# Optimising a two-helix minibinder against a reelin domain-containing protein

The target is a reelin domain-containing protein from *Meganyctiphanes norvegica* (northern krill), possibly just one domain of it. The binder is a 66-residue minibinder. All structures and binding outcomes below are computed predictions; nothing here has been measured.

Target sequence: MEDITMKRCLLVLVVFYQLSTGSSLPMGSSFPTGSSFPTGFPIESCQMSPAQSSNFIKPAQENPSPFSLQAPAAVNPGQEIKLRLSGGIFREFLVRAYDSKGNSAGTFTRAPNYLSCDNKKDSATNATPLKKYDVEMLWRAPNYITSVTFRSVVIVDYNTAYMNNPFTIKIKKQ

Starting binder sequence: DLDEKIDQAAEEFKSLYKAFLIEKESGKVPEKEVIKDFLKESIEFAKANKEVLEEYLEKLEKEEKQ

Modelled complex:
Amino acid sequence: MEDITMKRCLLVLVVFYQLSTGSSLPMGSSFPTGSSFPTGFPIESCQMSPAQSSNFIKPAQENPSPFSLQAPAAVNPGQEIKLRLSGGIFREFLVRAYDSKGNSAGTFTRAPNYLSCDNKKDSATNATPLKKYDVEMLWRAPNYITSVTFRSVVIVDYNTAYMNNPFTIKIKKQ
Amino acid sequence: DLDEKIDQAAEEFKSLYKAFLIEKESGKVPEKEVIKDFLKESIEFAKANKEVLEEYLEKLEKEEKQ
């Protein structure tokens, strides 16, 4: 019921937009000022290095992130789980997962946008720079037993970004 | 695939709306400014999702005729 209501609201927005965009619409759309990665993080960000984003990212140990990525603590191999990034208002993000050997692990099956850093859709990112309160994603765990560590970066605006503390879950038969 | 795109668009709008409610209730910014910002962001959302929404509308119209 709630999903049907939201779809109807989205249709109303499209109709309103079409009515308001007659012959006078300026060319192109404008995103909010100060957006770093309006359609998502680029492939260069796969390293998740502060040096690649040095002007916007403060060291985690000096400025702890208010954002967190929530996940089940233990997960079956091959299981699809929900991940939730939340903790405040943000615009852009990158989430990556690594197994105990440091290899990219698992696959994002539902996210706003994706990167394929090492494997197809192994990373999730934003599709727009619009304000977000939370973002839910679906991620499929690897088919083998391991620990998986998530790393994430969150951009609030041009001048403010956080690298979240990594956290680890276990992939094992339940 | 189209249902997945619509579901993703719906989740993005829910998040945008929730951010608006939080900023409005916080009182840190004058309410008129928060509303203006939300309206601008909603317009940009509609622009970014126009093709997906139009495709979904066409699907619903075909289902109505059948």

The starting design places two helices against the target. On helix 1, the binder's Phe13 sits on the target's Met6, Leu10 and Leu13, while Ile22 covers Ile89 and Tyr133. Asp7 and Glu23 form salt bridges with the target's Lys7 and Lys131, and Ser15 hydrogen-bonds to the backbone of Tyr133 and Asp134. On helix 2, Glu41 pairs with Arg91, and Phe45 and Leu53 lie on the greasy face of the target's N-terminal helix. So the site mixes an oily helix with a scatter of positive charges. Each variant below is compared with the parent sequence, meaning the best design at that point.

## 1. E41V with E44R

Both mutations are on helix 2. In the parent sequence, Glu41 has a salt bridge with the target's Arg91, contacts Leu130 and hydrogen-bonds to the backbone of Lys131. Glu44 makes only light contact with Ser30, Phe31 and Leu130.

For the binder carrying E41V and E44R, the association with the target is predicted to be disfavored relative to the parent sequence, which stays as it was. The model finds no reliable placement for either new side chain. Valine can't replace a salt bridge or a side-chain hydrogen bond, which probably contributes, but the pair can't be separated.

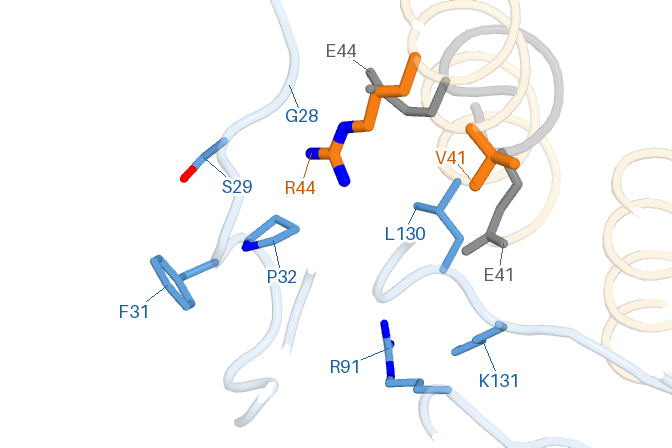
Close-up of E41V and E44R, with the old side chains in gray, the new ones in orange and target residues, including Arg91, Leu130 and Lys131, in blue. Throughout, dashed lines are the polar contacts of just the one model drawn; the discussion ignores those that don't recur across predictions.

## 2. E11K with A46M

Glu11, on helix 1, has no lasting contact with the target. Ala46, on helix 2, just grazes the target's Leu13 and Tyr17.

Once E11K and A46M are in the sequence, affinity is predicted to be about unchanged, and the parent sequence is kept. Met46 now reaches Leu13, Val14 and Tyr17, but Lys11 ends up near the target's Arg110, and the binder's Lys14 loses its salt bridge with Asp3. A plausible reading is that the added greasy contact is offset by placing two positive charges close together.

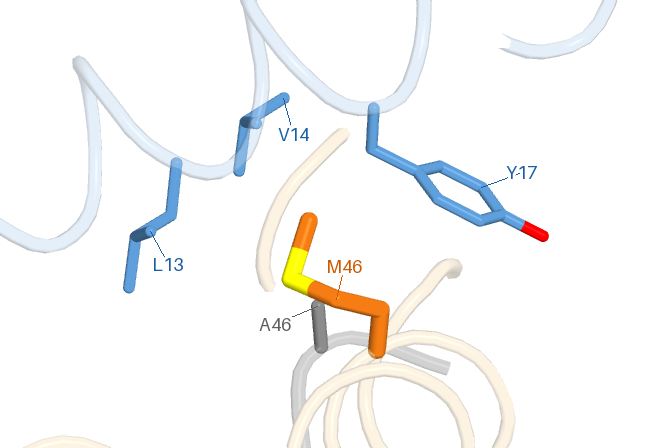
Close-up of A46M beside the target's Leu13, Val14 and Tyr17.

## 3. E41R with L57I

Position 41 comes up again, still holding the glutamate that bridges to Arg91 and hydrogen-bonds to the Lys131 backbone. Leu57, further along helix 2, makes slight contact with the target's Leu11.

Regarding the target, the E41R/L57I variant is predicted to be a worse binder than the parent sequence, so neither mutation is carried forward. No dependable pose emerges. Arginine reverses the charge next to the target's Arg91 and Lys131, so repulsion is a likely factor, though L57I came along with it.

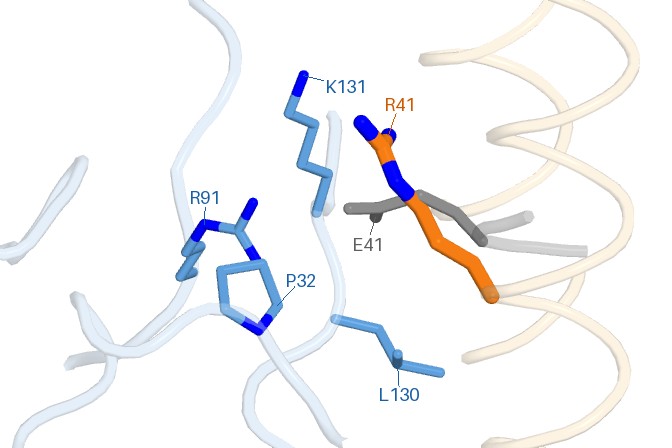
Close-up of E41R near the target's Pro32, Arg91, Leu130 and Lys131.

## 4. E12N with L53F

Glu12 on helix 1 lightly touches the target's Thr128. Leu53 on helix 2 rests against Leu10 and Val14.

Where E12N and L53F are made, this binder's predicted affinity slips, and the parent sequence stands. The modelled complex is too uncertain to give contacts for either residue. Phenylalanine is bulkier than leucine and may not fit this version of the interface, but the contacts can't confirm that or clear E12N.

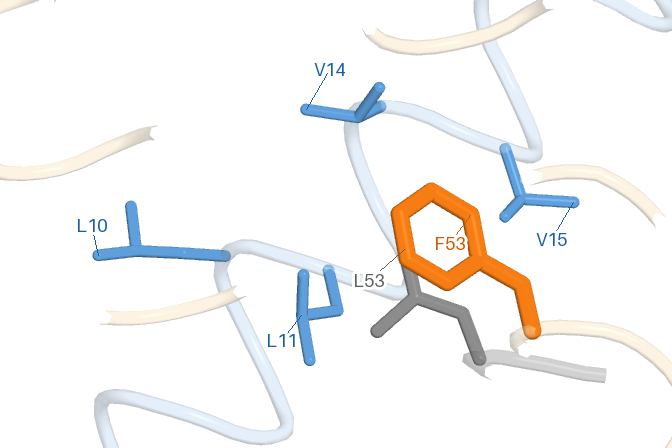
Close-up of L53F against the target's Leu10, Leu11, Val14 and Val15.

## 5. F13W with L60F

Phe13 on helix 1 covers the target's Met6, Leu10 and Leu13. Leu60, near the end of helix 2, has no steady contact.

For the binder carrying F13W and L60F, the association with the target is predicted to be on par with the parent sequence, which is retained. The binder shifts, Trp13 now sits on Leu11, and Lys14 loses its salt bridge with Asp3. Phe60 still touches nothing consistently. Trp13 is also a large aromatic, so it may simply have found another greasy spot on the same helix.

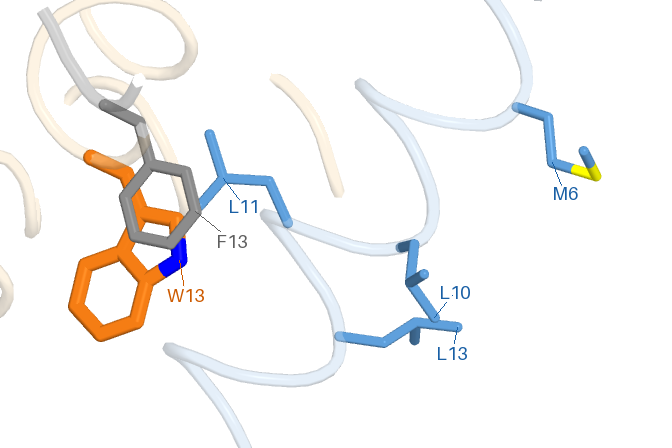
Close-up of F13W with the target's Met6, Leu10, Leu11 and Leu13.

## 6. E41Q with A48M

Glu41 still has its Arg91 salt bridge and its hydrogen bond to the Lys131 backbone. Ala48, also on helix 2, has no steady contact with the target.

Once E41Q and A48M are in the sequence, affinity is predicted to be higher, and both mutations are carried forward. Gln41 gives up the salt bridge but keeps the hydrogen bond to the Lys131 backbone and its contact with Leu130. Met48 reaches Phe31, Thr128 and Pro129. The new nonpolar contact probably helps, but the two effects can't be told apart. The pose shifts too, costing Leu53 its contact with Leu10 and Glu54 its hydrogen bond to Gln18.

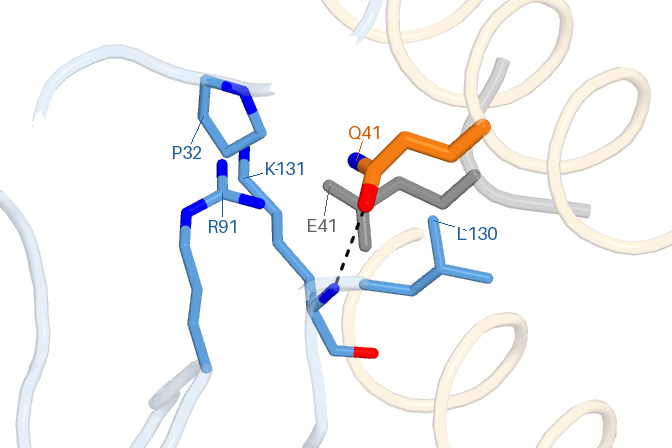
Close-up of E41Q near the target's Pro32, Arg91, Leu130 and Lys131.

## 7. A19E with L57V

Ala19 on helix 1 is a small residue lying against the target's Ile89 and Lys131. Leu57 on helix 2 has no steady contact in the current parent.

Regarding the target, the A19E/L57V variant is predicted to be a far worse binder than the parent sequence, which remains in place. The model no longer gives a trustworthy pose. Glutamate brings both bulk and charge to a spot where alanine sits close to Ile89, and that is the likelier problem, although L57V isn't excluded.

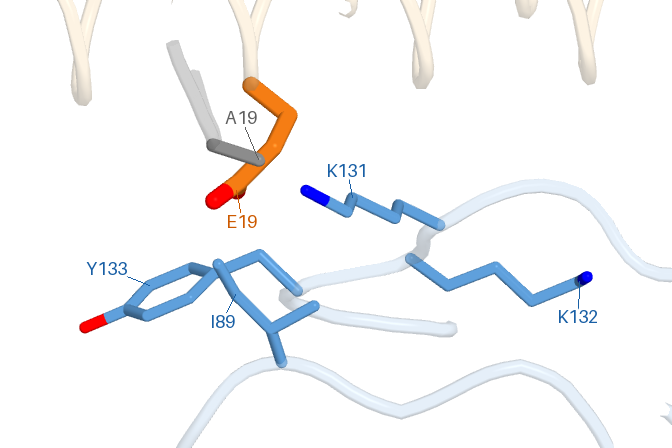
Close-up of A19E beside the target's Ile89, Lys131, Lys132 and Tyr133.

## 8. I22A

This is a single mutation. Ile22 on helix 1 covers the target's Ile89 and Tyr133.

Where I22A is made, this binder's predicted affinity climbs, and alanine is carried forward. Ala22 keeps Tyr133 but drops Ile89. The neighboring Glu23 also loses its packing on Ile89 and Lys131, while Glu44 moves from Ser30 to Phe31. The contact list, mostly losses, doesn't explain the gain. Relief of crowding by the smaller side chain is possible, but that's a guess.

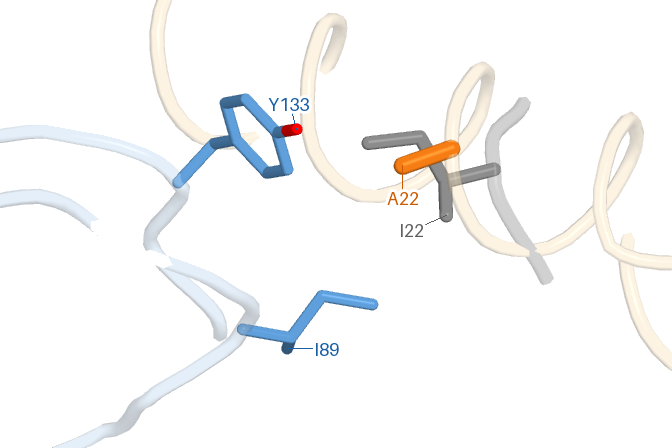
Close-up of I22A at the target's Ile89 and Tyr133.

## 9. S15T with E23R

Both positions are on helix 1. Ser15 hydrogen-bonds to the backbone of the target's Tyr133 and Asp134, and Glu23 forms a salt bridge with Lys131.

For the binder carrying S15T and E23R, the association with the target is predicted to be strongly disfavored relative to the parent sequence, which is kept. Neither new residue can be placed with confidence. E23R swaps an attractive charge pair for a repulsive one at Lys131, a likely cause. Threonine keeps the hydroxyl but adds bulk, and its share is unknown.

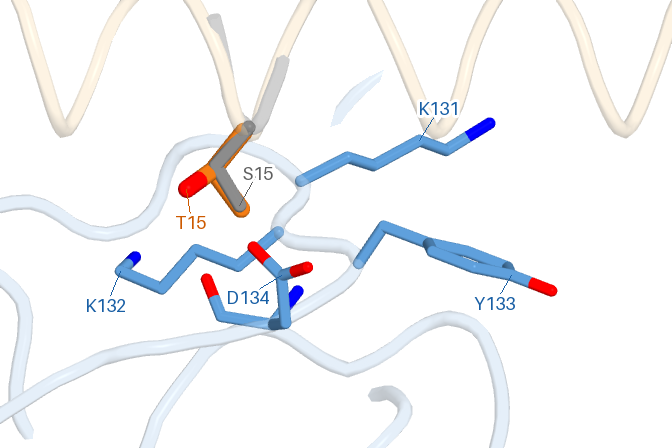
Close-up of S15T, with the variant laid onto the earlier design's pose, near the target's Lys131, Lys132, Tyr133 and Asp134.

## 10. Q8V with K14I and S15R

All three mutations are on helix 1. Gln8 skims the target's Ala111 and Pro112, Lys14 has no steady contact, and Ser15 again holds the Tyr133 and Asp134 backbone.

Once Q8V, K14I and S15R are in the sequence, affinity is predicted to be much lower, so the parent sequence is unchanged. The complex can't be modelled reliably. Arginine is far larger than serine and would struggle to fill the same close hydrogen-bonding role, which may be the main damage, but three simultaneous mutations leave that open.

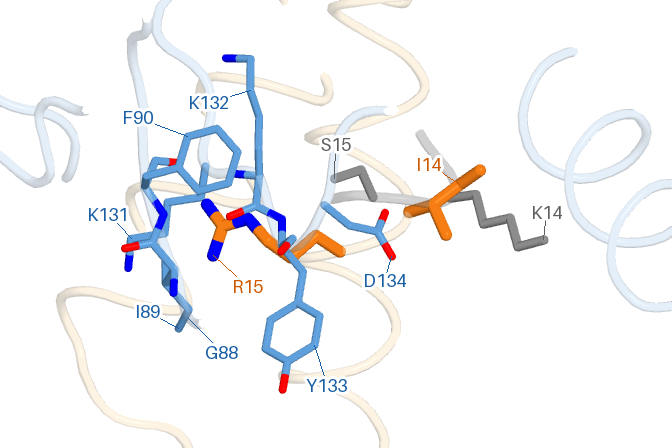
Close-up of K14I and S15R, with the variant laid onto the earlier design's pose, near target residues including Ile89, Lys131, Tyr133 and Asp134.

## 11. A9Y with K50E

Ala9 on helix 1 and Lys50 on helix 2 both lack steady target contacts in the current parent.

Regarding the target, the A9Y/K50E variant is predicted to be a worse binder than the parent sequence, and neither mutation is kept. Tyr9 and Glu50 still make no lasting contacts, but the pose shifts. Glu4 and Glu11 gain salt bridges with Lys121 and Arg110, and Gln8 settles on Pro112, while Lys18 loses its salt bridge with Asp134. These changes don't account for the result, since more salt bridges are gained than lost.

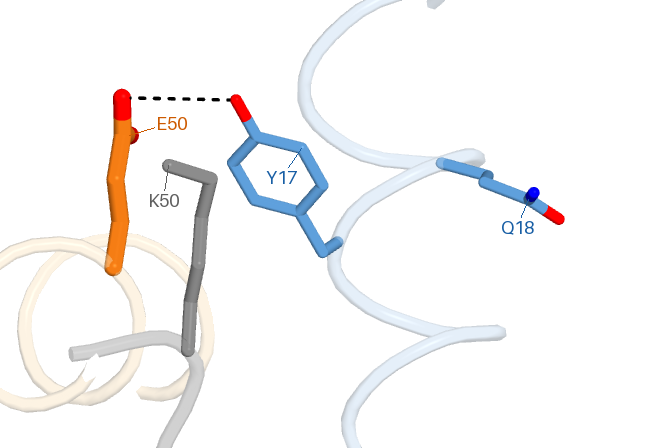
Close-up of K50E near the target's Tyr17 and Gln18.

## 12. D7N with A10E

Asp7 on helix 1 forms a salt bridge with the target's Lys7. Ala10, one turn along, has no steady contact.

Where D7N and A10E are made, this binder's predicted affinity is about preserved, and the parent sequence continues. Asn7 loses the salt bridge and only brushes Arg110, while Glu10 comes lightly near Lys7. The new negative charge may partly make up for the one removed.

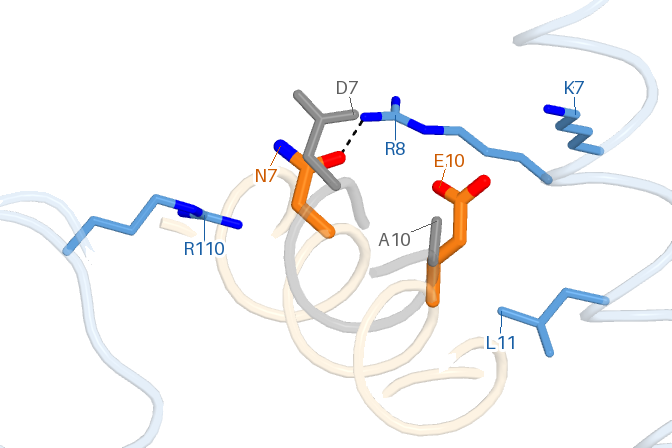
Close-up of D7N and A10E with the target's Lys7, Arg8, Leu11 and Arg110.

## 13. F13Q with E44L

Phe13 on helix 1 no longer has a steady contact in this parent. Glu44 on helix 2 lies against the target's Phe31.

For the binder carrying F13Q and E44L, the association with the target is predicted to be on par with the parent sequence, which is retained. Leu44 spreads over Phe31, Pro32 and Leu130, Gln13 stays free of the target, and the pose shifts. Leucine suits those nonpolar neighbors, yet the extra contact brings no clear predicted benefit in this pair.

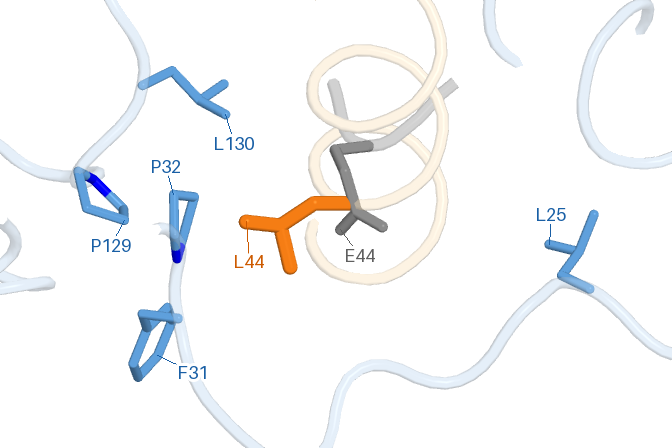
Close-up of E44L among the target's Leu25, Phe31, Pro32, Pro129 and Leu130.

## 14. K47L

Another single mutation. Lys47 on helix 2 has no steady contact in the current parent.

Once K47L is in the sequence, affinity is predicted to be about unchanged, so lysine stays. Leu47 picks up the target's Met27, and Glu23 regains contact with Ile89. A greasy-to-greasy contact is reasonable chemistry, but here it doesn't register as an improvement.

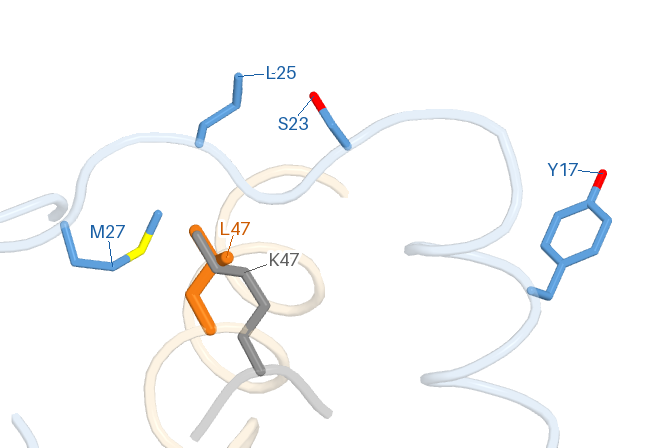
Close-up of K47L near the target's Tyr17, Ser23, Leu25 and Met27.

## 15. L39Q with A46V and L53F

All three positions are on helix 2, and in the current parent none of Leu39, Ala46 or Leu53 has a steady contact with the target.

Regarding the target, the L39Q/A46V/L53F variant is predicted to be a better binder than the parent sequence, and all three mutations are carried forward. The contacts don't show why: none of the new residues gains a steady one, and Glu44 even loses Phe31. Val46 and Phe53 do add nonpolar surface facing an oily helix, which may help. L53F was also in a losing pair earlier, but with E12N and in a different parent.

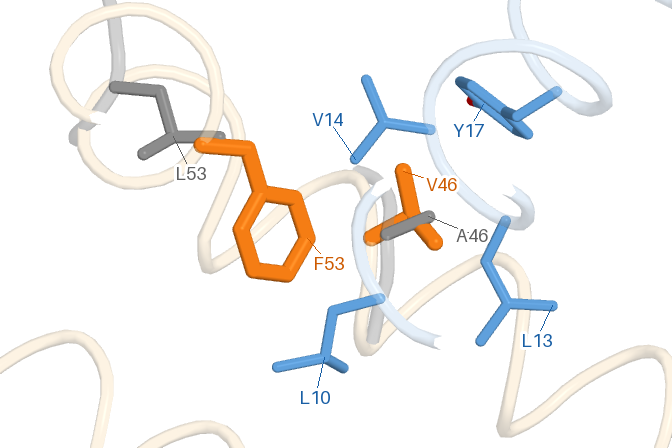
Close-up of A46V and L53F facing the target's Leu10, Leu13, Val14 and Tyr17.

## 16. E12L with E23D

Both mutations are on helix 1. Glu12 hydrogen-bonds to the target's Thr128, and Glu23 has its salt bridge with Lys131.

Where E12L and E23D are made, this binder's predicted affinity is about preserved, and the parent sequence is kept. Leu12 trades the hydrogen bond for contact with Pro112, Asp23 still pairs with Lys131, and Met48 gains Phe31. Keeping a negative charge opposite Lys131 probably matters more than its exact length.

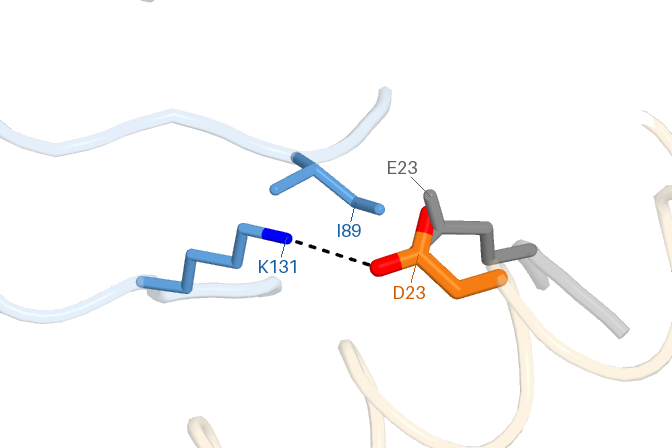
Close-up of E23D with the target's Ile89 and Lys131.

## 17. L57A

Leu57 on helix 2 is changed alone, and it has no steady target contact in the current parent.

For the binder carrying L57A, the association with the target is predicted to be on par with the parent sequence, so leucine remains. Ala57 makes no steady contact either, which fits a position that contributes little directly.

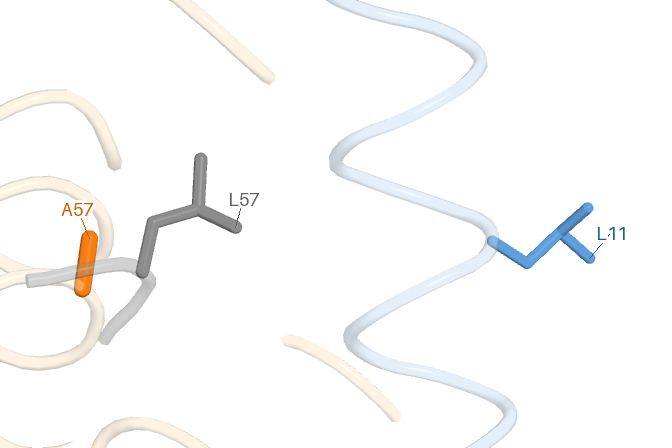
Close-up of L57A near the target's Leu11.

## 18. Q8L with F13Y

Both positions are on helix 1. Gln8 lightly touches the target's Arg110, Ala111 and Pro112, and Phe13 has no steady contact.

Once Q8L and F13Y are in the sequence, affinity is predicted to be higher, and both mutations are carried forward. Leu8 now lies on Arg110, Tyr13 reaches Met6, and the pose shifts so that Glu11 forms a salt bridge with Arg110. Ser15 loses a backbone-to-backbone hydrogen bond with Tyr133. The added contacts along helix 1 plausibly outweigh that, though credit can't be split between the two mutations.

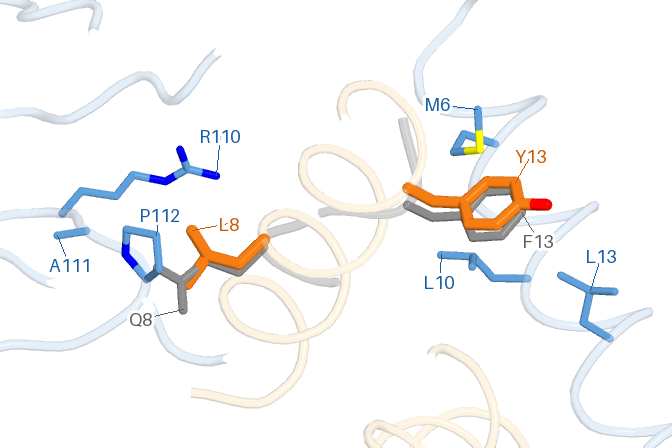
Close-up of Q8L and F13Y with the target's Met6, Leu10, Leu13, Arg110, Ala111 and Pro112.

## The overall best design

The best design is the parent sequence after Q8L and F13Y. It differs from the start by Q8L, F13Y, I22A, L39Q, E41Q, A46V, A48M and L53F, and is predicted to bind far better than the starting design.

Final binder sequence: DLDEKIDLAAEEYKSLYKAFLAEKESGKVPEKEVIKDFQKQSIEFVKMNKEVFEEYLEKLEKEEKQ

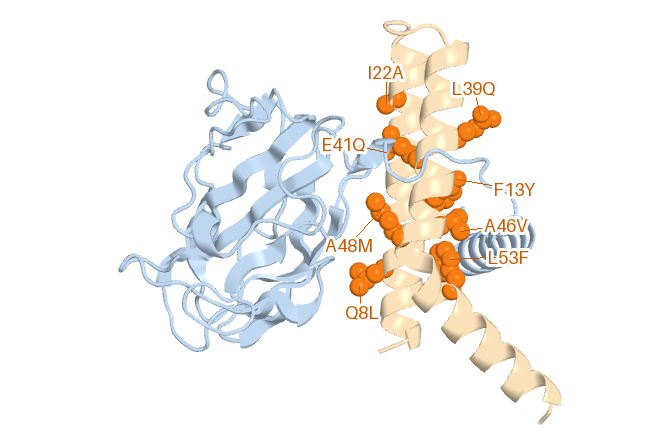
The whole final complex, with the target in pale blue, the binder in pale orange and the side chains that differ from the start as orange spheres.

## What this target wants from a binder

The predictions favor a binder that matches the site's two characters, oily and positively charged. Against the target's N-terminal helix (Met6, Leu10, Leu13, Val14, Tyr17), helix 2 does best with nonpolar side chains: in the final model Phe45, Val46 and Phe53 all lie there. Position 13 is forgiving, since tryptophan and glutamine variants held level and tyrosine was part of an improvement. Met48 suits the patch formed by Thr128, Pro129 and Leu130.

Around the positive charges, keep acids. Glu23 or Asp23 can pair with Lys131, whereas arginine there was part of a large predicted loss. Glu4 and Glu11 both pair with Arg110 in the final model, though E11K in a pair cost little. Position 41 favors a neutral polar side chain: glutamine keeps the hydrogen bond to the Lys131 backbone, while valine and arginine each appeared in losing pairs.

Where helix 1 runs close to the target, keep it small. Alanine at 22 is the clearest case, because that mutation was tested alone. Ala19 and Ser15 look similarly sensitive, since every variant that changed them fell far behind, but always with other mutations alongside. Leu47 and Ala57, each tested alone, changed little, so those positions offer less to gain. Finally, extra contacts didn't guarantee a better prediction, and some gains came without a visible contact to explain them.